Mutating a minibinder against a Paenibacillus thioredoxin

The target is the thiol reductase thioredoxin from Paenibacillus.

Target sequence: MKSLNSVEQVREEIQSKRLQLLLLKMHNCSVCEAVQPQTARLLEDYPQIAGAYIYVEDAPELASEYLIFTSPVLILFYEGKEVYRAARFIRFAELEQQLEGYASLLES

Starting binder sequence: QSRLERIIDGFLSMGEMLGSEEAIEIAKRLRRLYDAGNTDIEAYAKLFNEFIEAVKDDPEIALSAEVKKRRFLRLLAQ

A model of the two together, with the target as the first chain:
Amino acid sequence: MKSLNSVEQVREEIQSKRLQLLLLKMHNCSVCEAVQPQTARLLEDYPQIAGAYIYVEDAPELASEYLIFTSPVLILFYEGKEVYRAARFIRFAELEQQLEGYASLLES
Amino acid sequence: QSRLERIIDGFLSMGEMLGSEEAIEIAKRLRRLYDAGNTDIEAYAKLFNEFIEAVKDDPEIALSAEVKKRRFLRLLAQ
């Protein structure tokens, strides 16, 4: 997954990609460290979906802009718009369903 | 390991995680079709549906199996 370190990089990534999955994580977050490799593994099956992560501490404006109250948070953006999110206890079967649905739209 | 093969291995893993001998056996049939180079979409769909029925009492695994079925059939048809 691509590492981002500013709110400007996050905004550029969201706007430049047709389909973007963003992981918002924090330092000292064991759940975040378990979620990230599972997310990366899932994205190996979806090369059309851009994957990126950011530490919220590096871009604190994101917390208010995207209403981040916990970590981790996964947000799926389609053509620059948030279409799905999962927070803290990620249900990977539901995430998988969302990724498949949107990936199929890109191929239609 | 190809994307199609990873999906097939995922079905075996799901059957093993549940401890379901029925689901494991269906996953082994899927693996055999794949190892034989079979490209018959309907043959795969039938086995995927049998697997989903076999695991229907676990909604999380049933959902993952539905998604993996759709992904496999989409990739195979390309």

All structures and binding changes described here are computed by a predictive model, not measured.

The first variant changes L to V at position 63, in the binder's fourth helix, where the leucine rests against target A93 and E94. It is a poorer predicted binder than the starting design and is set aside. The model cannot place it reliably on the target. Valine is also hydrophobic, but it may be too short to fill the same space.

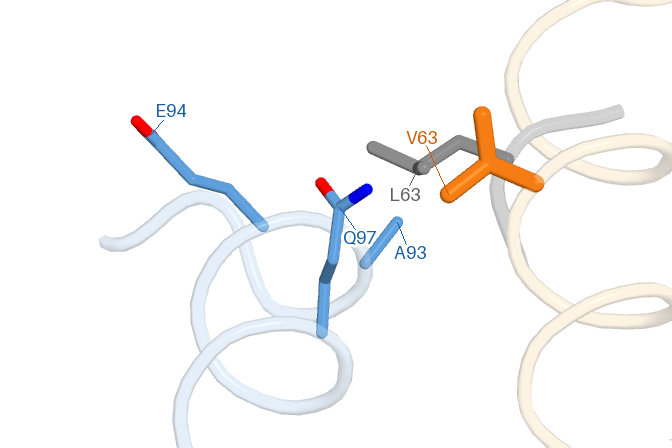
L to V at position 63, with the old side chain in gray, the new one in orange and target A93, E94 and Q97 in blue. The close-ups each come from a single predicted structure, whose polar contacts are dashed; the description keeps to bonds found in a majority of the models.

The same leucine, beside target A93 and E94, is next changed from L to G at position 63. Computed binding goes down sharply, and no dependable complex emerges. Glycine removes the side chain and tends to loosen helices, which could explain why it costs more than valine.

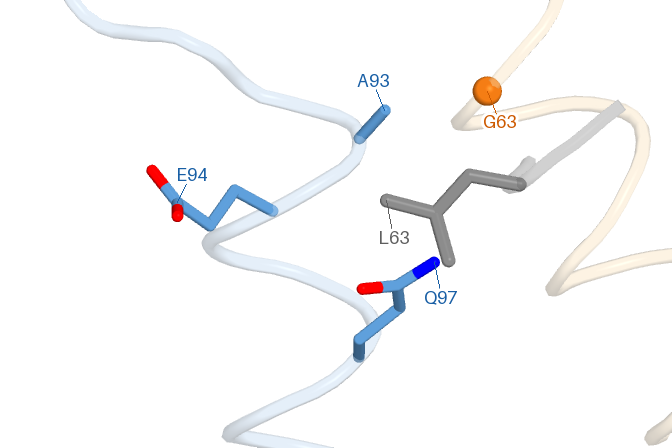
L to G at position 63, near target A93, E94 and Q97.

One turn along the helix, V to F at position 67 replaces a valine nestled against target E96, Q97 and E100. This variant comes out far behind in the prediction. Its placement is uncertain, but an aromatic ring is probably too bulky for the space.

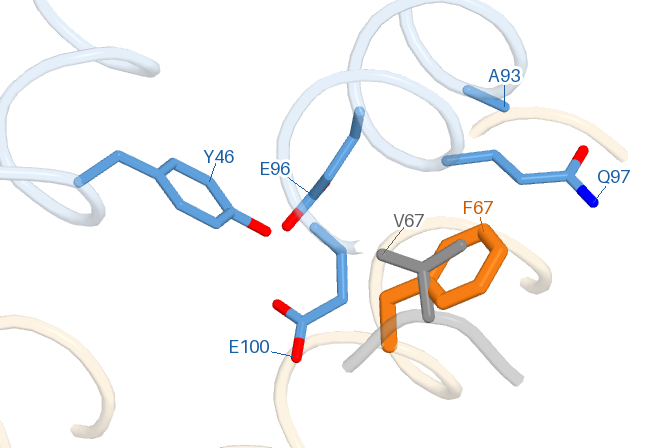
V to F at position 67, near target Y46, E96, Q97 and E100.

Another variant combines R to K at position 3, L to T at position 63 and R to Y at position 74. Binder R3, in the first helix, grazes target P47. In the fourth helix, L63 lies against target A93 and E94, and R74 forms salt bridges with target E100 and E107. The result is a much poorer predicted binder with no clear binding position. Losing the leucine's packing or the charge at position 74 could be responsible, though the mutations cannot be judged separately.

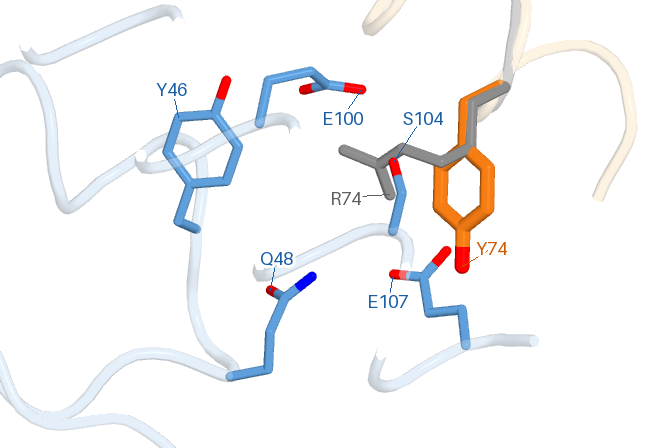
R to Y at position 74, overlaid on the earlier design's pose near target E100, S104 and E107.

Next come E to G at position 60, R to L at position 74 and Q to R at position 78. Binder E60, in the fourth helix, lightly touches target R91, F92 and A93. Binder R74 pairs with target E100 and E107, and the terminal Q78 hydrogen bonds to that same E107. Computed binding falls steeply, leaving the new contacts unclear. Leucine cannot replace the salt bridges and glycine may weaken the helix, but no single cause is isolated.

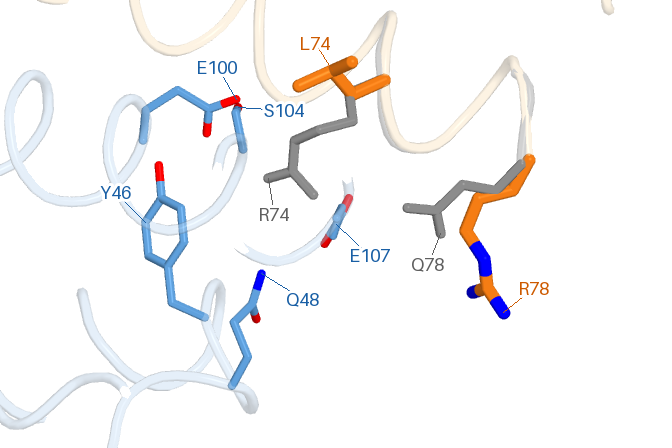
R to L at position 74 and Q to R at position 78, overlaid on the earlier design's pose near target E100, S104 and E107.

D to A at position 40 alters a binder loop residue that has no lasting contact with the target. The variant lands far behind in the prediction and cannot be placed with confidence. The interface contacts do not explain this result.

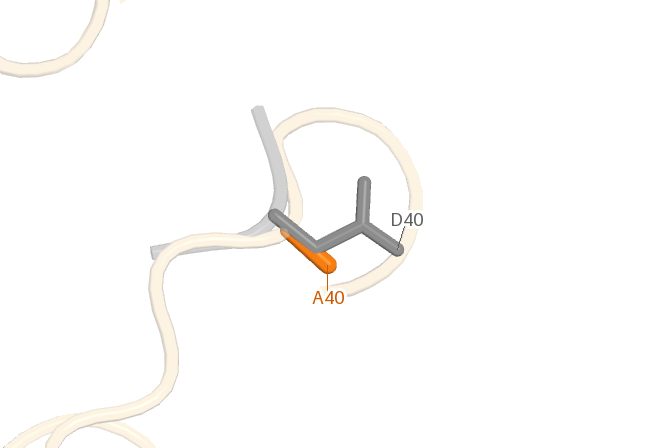
D to A at position 40, with no target residue close enough to draw.

L to N at position 63, S to Q at position 64 and V to Y at position 67 are made together in the fourth helix. The leucine meets target A93 and E94, the serine hydrogen bonds to target E96, and the valine sits against target E96, Q97 and E100. Predicted binding is much poorer, with no settled arrangement of the two chains. Tyrosine may crowd position 67 as phenylalanine seems to, although either accompanying mutation could also contribute.

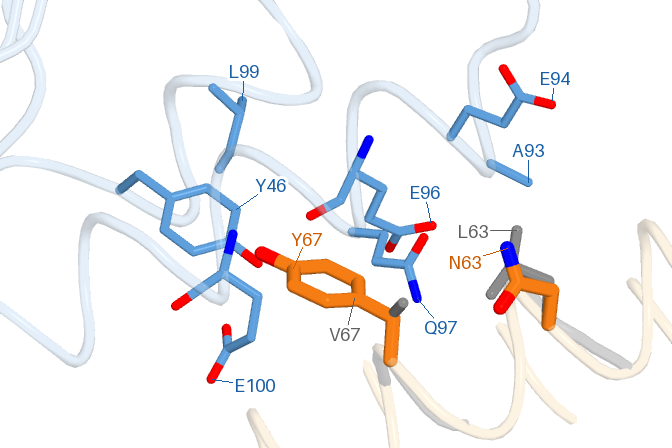
V to Y at position 67 and L to N at position 63, overlaid on the earlier design's pose near target A93, E94, E96, Q97 and E100.

A different combination is R to H at position 6, L to V at position 63 and V to S at position 67. Binder R6, in the first helix, forms a salt bridge with target D45 and a hydrogen bond to the backbone of target E44. The other two residues lie along the target helix from A93 to E100. Computed binding goes down a long way, and the new contacts are uncertain. The loss exceeds that from valine at position 63 alone, suggesting an added cost from the histidine, the serine or both.

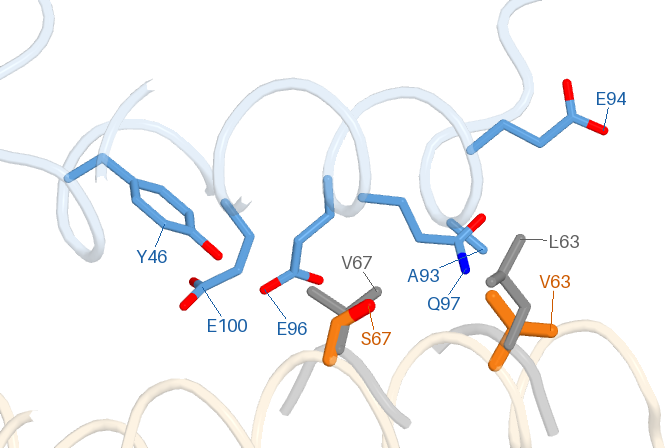
V to S at position 67 and L to V at position 63, near target A93, E94, E96, Q97 and E100.

K to H at position 68 replaces a fourth-helix lysine that forms a salt bridge with target E96. This is a far poorer predicted binder, so the starting design remains the best design so far. No reliable complex is found. Histidine is shorter and mostly uncharged at neutral pH, so it probably cannot maintain the pairing.

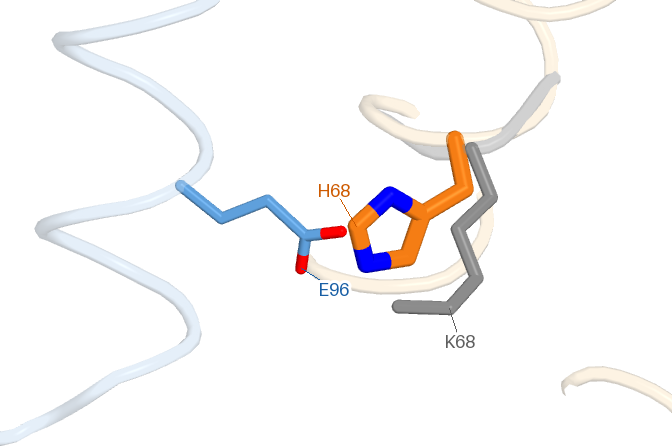
K to H at position 68, overlaid on the earlier design's pose near target E96.

V to T at position 67 returns to the valine against target E96, Q97 and E100. The variant comes out ahead in the prediction and becomes the best design so far. Threonine touches the same residues, so the contacts alone do not explain the gain. It keeps valine's compact, branched shape, unlike phenylalanine, tyrosine or serine, and its hydroxyl may suit these polar surroundings.

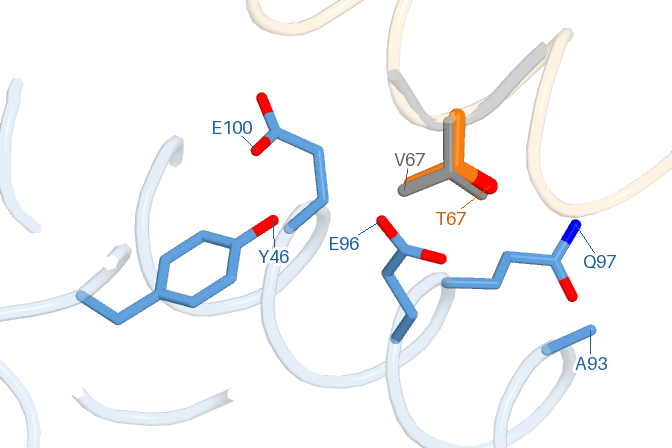
V to T at position 67, near target Y46, E96, Q97 and E100.

With binder T67 carried forward, the next mutation is R to Y at position 71. This fourth-helix arginine lies against target D45, Y46 and E100, forming both a salt bridge and a backbone hydrogen bond with D45. Computed binding goes down, and the mutation is dropped. Tyrosine still meets target Y46 and E100 and hydrogen bonds to target Q48, but lets go of D45. Other contacts shift: binder R3 and K68 gain salt bridges to target E107 and D45, respectively, while binder R74 and Q78 lose their links to E107. The new contacts apparently do not make up for those lost.

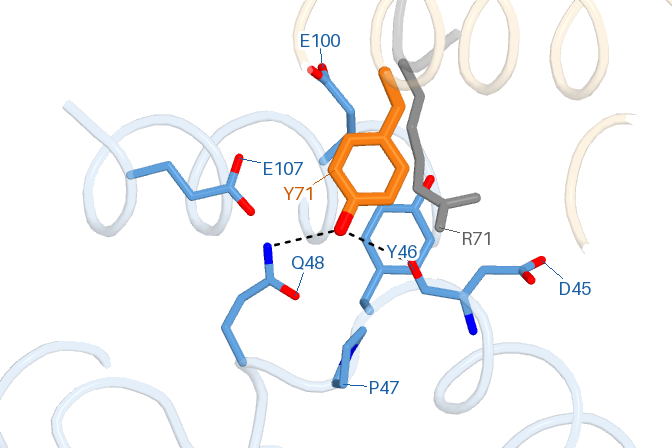
R to Y at position 71, near target D45, Y46, Q48 and E100.

R to V at position 71, R to M at position 74 and Q to M at position 78 follow as a set. Binder R71 holds target D45, binder R74 reaches target E100, S104 and E107, and binder Q78 also bonds to E107. The variant falls far behind in the prediction, without a trustworthy placement. Together, these nonpolar side chains probably remove too much of the charge pairing with this acidic surface.

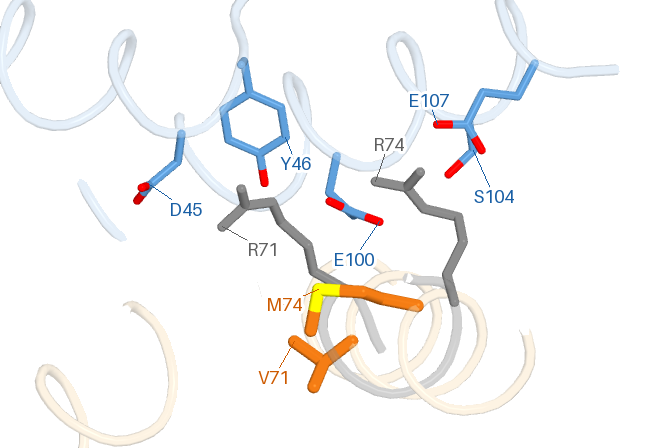
R to V at position 71 and R to M at position 74, overlaid on the earlier design's pose near target D45, Y46, E100 and E107.

R to F at position 71 changes only the arginine that contacts target D45, Y46 and E100. It gives a much poorer predicted binder whose contacts cannot be read reliably. Phenylalanine lacks both arginine's charge and tyrosine's hydrogen-bonding hydroxyl, which may be why it trails them both.

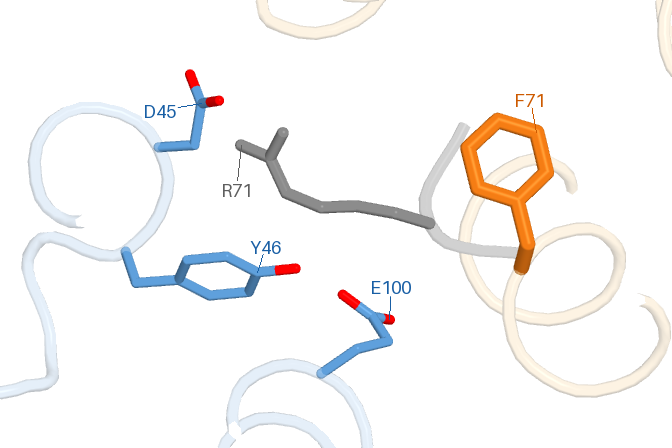
R to F at position 71, overlaid on the earlier design's pose near target D45, Y46 and E100.

In the binder's first helix, G to R at position 10 replaces a glycine with no consistent target contact. Computed binding goes up, making this the best design so far. The arginine forms a salt bridge with target D45, and binder K68 now also packs against target E96. The added charge pair is a likely reason, and replacing glycine may steady the helix too.

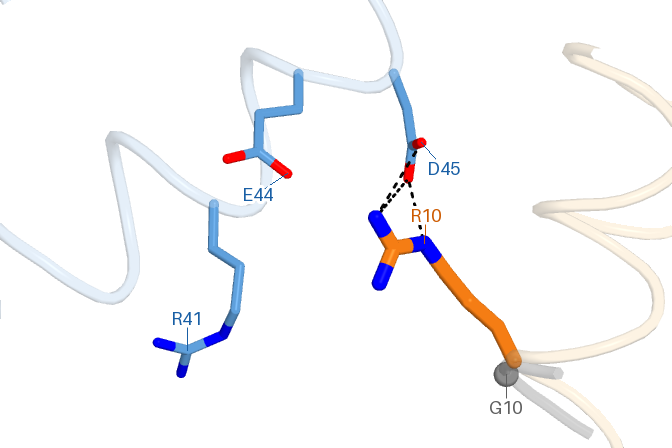
G to R at position 10, near target R41, E44 and D45.

Keeping binder R10 and T67, the next variant adds R to Q at position 3, S to E at position 13 and I to A at position 61. Binder R3 now only brushes target Q48 and E107, while S13 in the first helix and I61 in the fourth have no regular partners on the target. This is a better predicted binder, and all three mutations are kept. Binder Q3 rests on target P47, binder E13 forms a salt bridge with target R41, and binder A61 makes no steady contact. Either new interaction could help, but the gain belongs to the set.

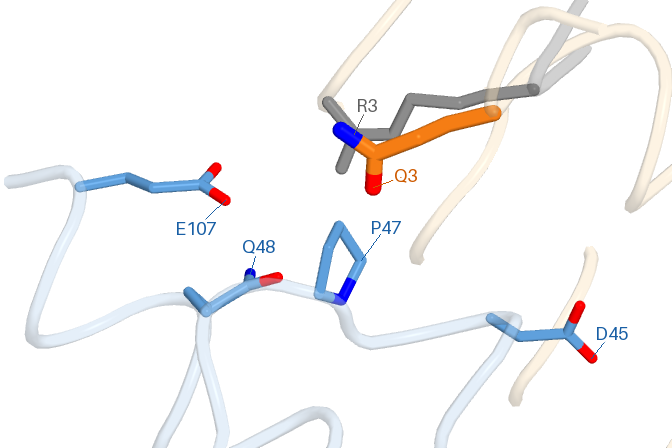
R to Q at position 3, near target D45, P47, Q48 and E107.

L to Y at position 75 replaces a fourth-helix leucine that just reaches target E107. Computed binding is essentially unchanged, so the leucine stays. Tyrosine lies against E107 and hydrogen bonds to it, while binder Q3 loses its contact with target P47. The two effects may cancel.

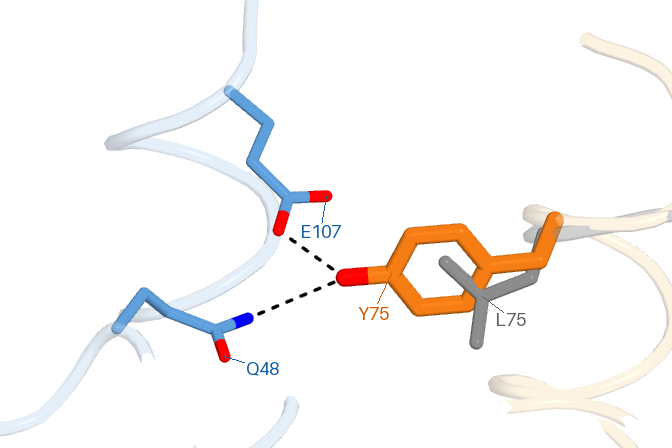
L to Y at position 75, near target Q48 and E107.

R to K at position 70 alters a fourth-helix residue in faint contact with target E100. The variant comes out about level in the prediction and is not kept. Lysine retains both the charge and the marginal contact, which probably explains why little changes.

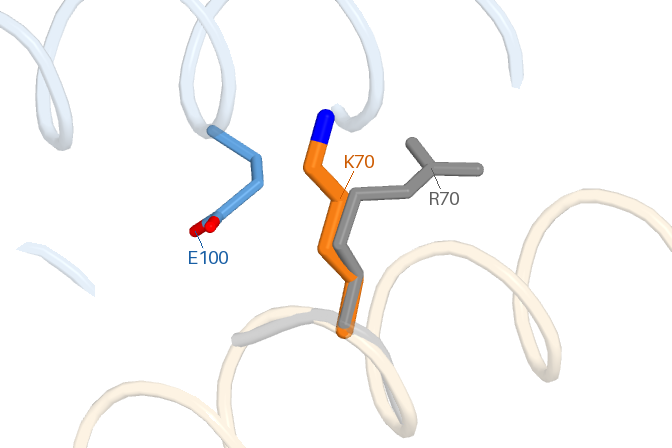
R to K at position 70, near target E100.

The best design overall carries R to Q at position 3, G to R at position 10, S to E at position 13, I to A at position 61 and V to T at position 67. It is a far better predicted binder than the starting design, and its interface is modelled with confidence.

Final binder sequence: QSQLERIIDRFLEMGEMLGSEEAIEIAKRLRRLYDAGNTDIEAYAKLFNEFIEAVKDDPEAALSAETKKRRFLRLLAQ

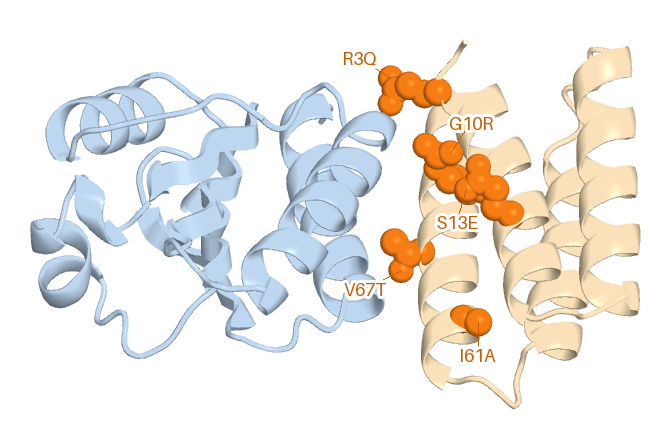
The whole final complex, with the target in pale blue, the binder in pale orange and side chains that differ from the start as orange spheres.

Against this largely acidic site, the predictions favor a fourth helix that combines close packing with long, positively charged side chains. Leucine at position 63 covers target A93 and E94, serine at 64 hydrogen bonds to target E96, and a compact, polar threonine at 67 fits against target E96 and E100. Lysine at 68 pairs with target E96, arginine at 71 engages target Y46, E100 and the D45 backbone, and arginine at 74 bridges target E100 and E107. Positions 64 and 74 are only mutated alongside others, so their individual importance is less certain.

On the first helix, the predictions favor matching the local charge. In the final design, binder R6 and R10 pair with target D45, and R10 also reaches target E44. Binder R10 lies close to the like-charged target R41, which pairs with binder E13, part of a favorable set that includes Q3.

The predictions disfavor shortening binder L63, putting an aromatic ring at position 67, and giving up the positive charge at 68, 71 and probably 74. They also favor keeping binder D40 over alanine, even though it has no steady contact with the target.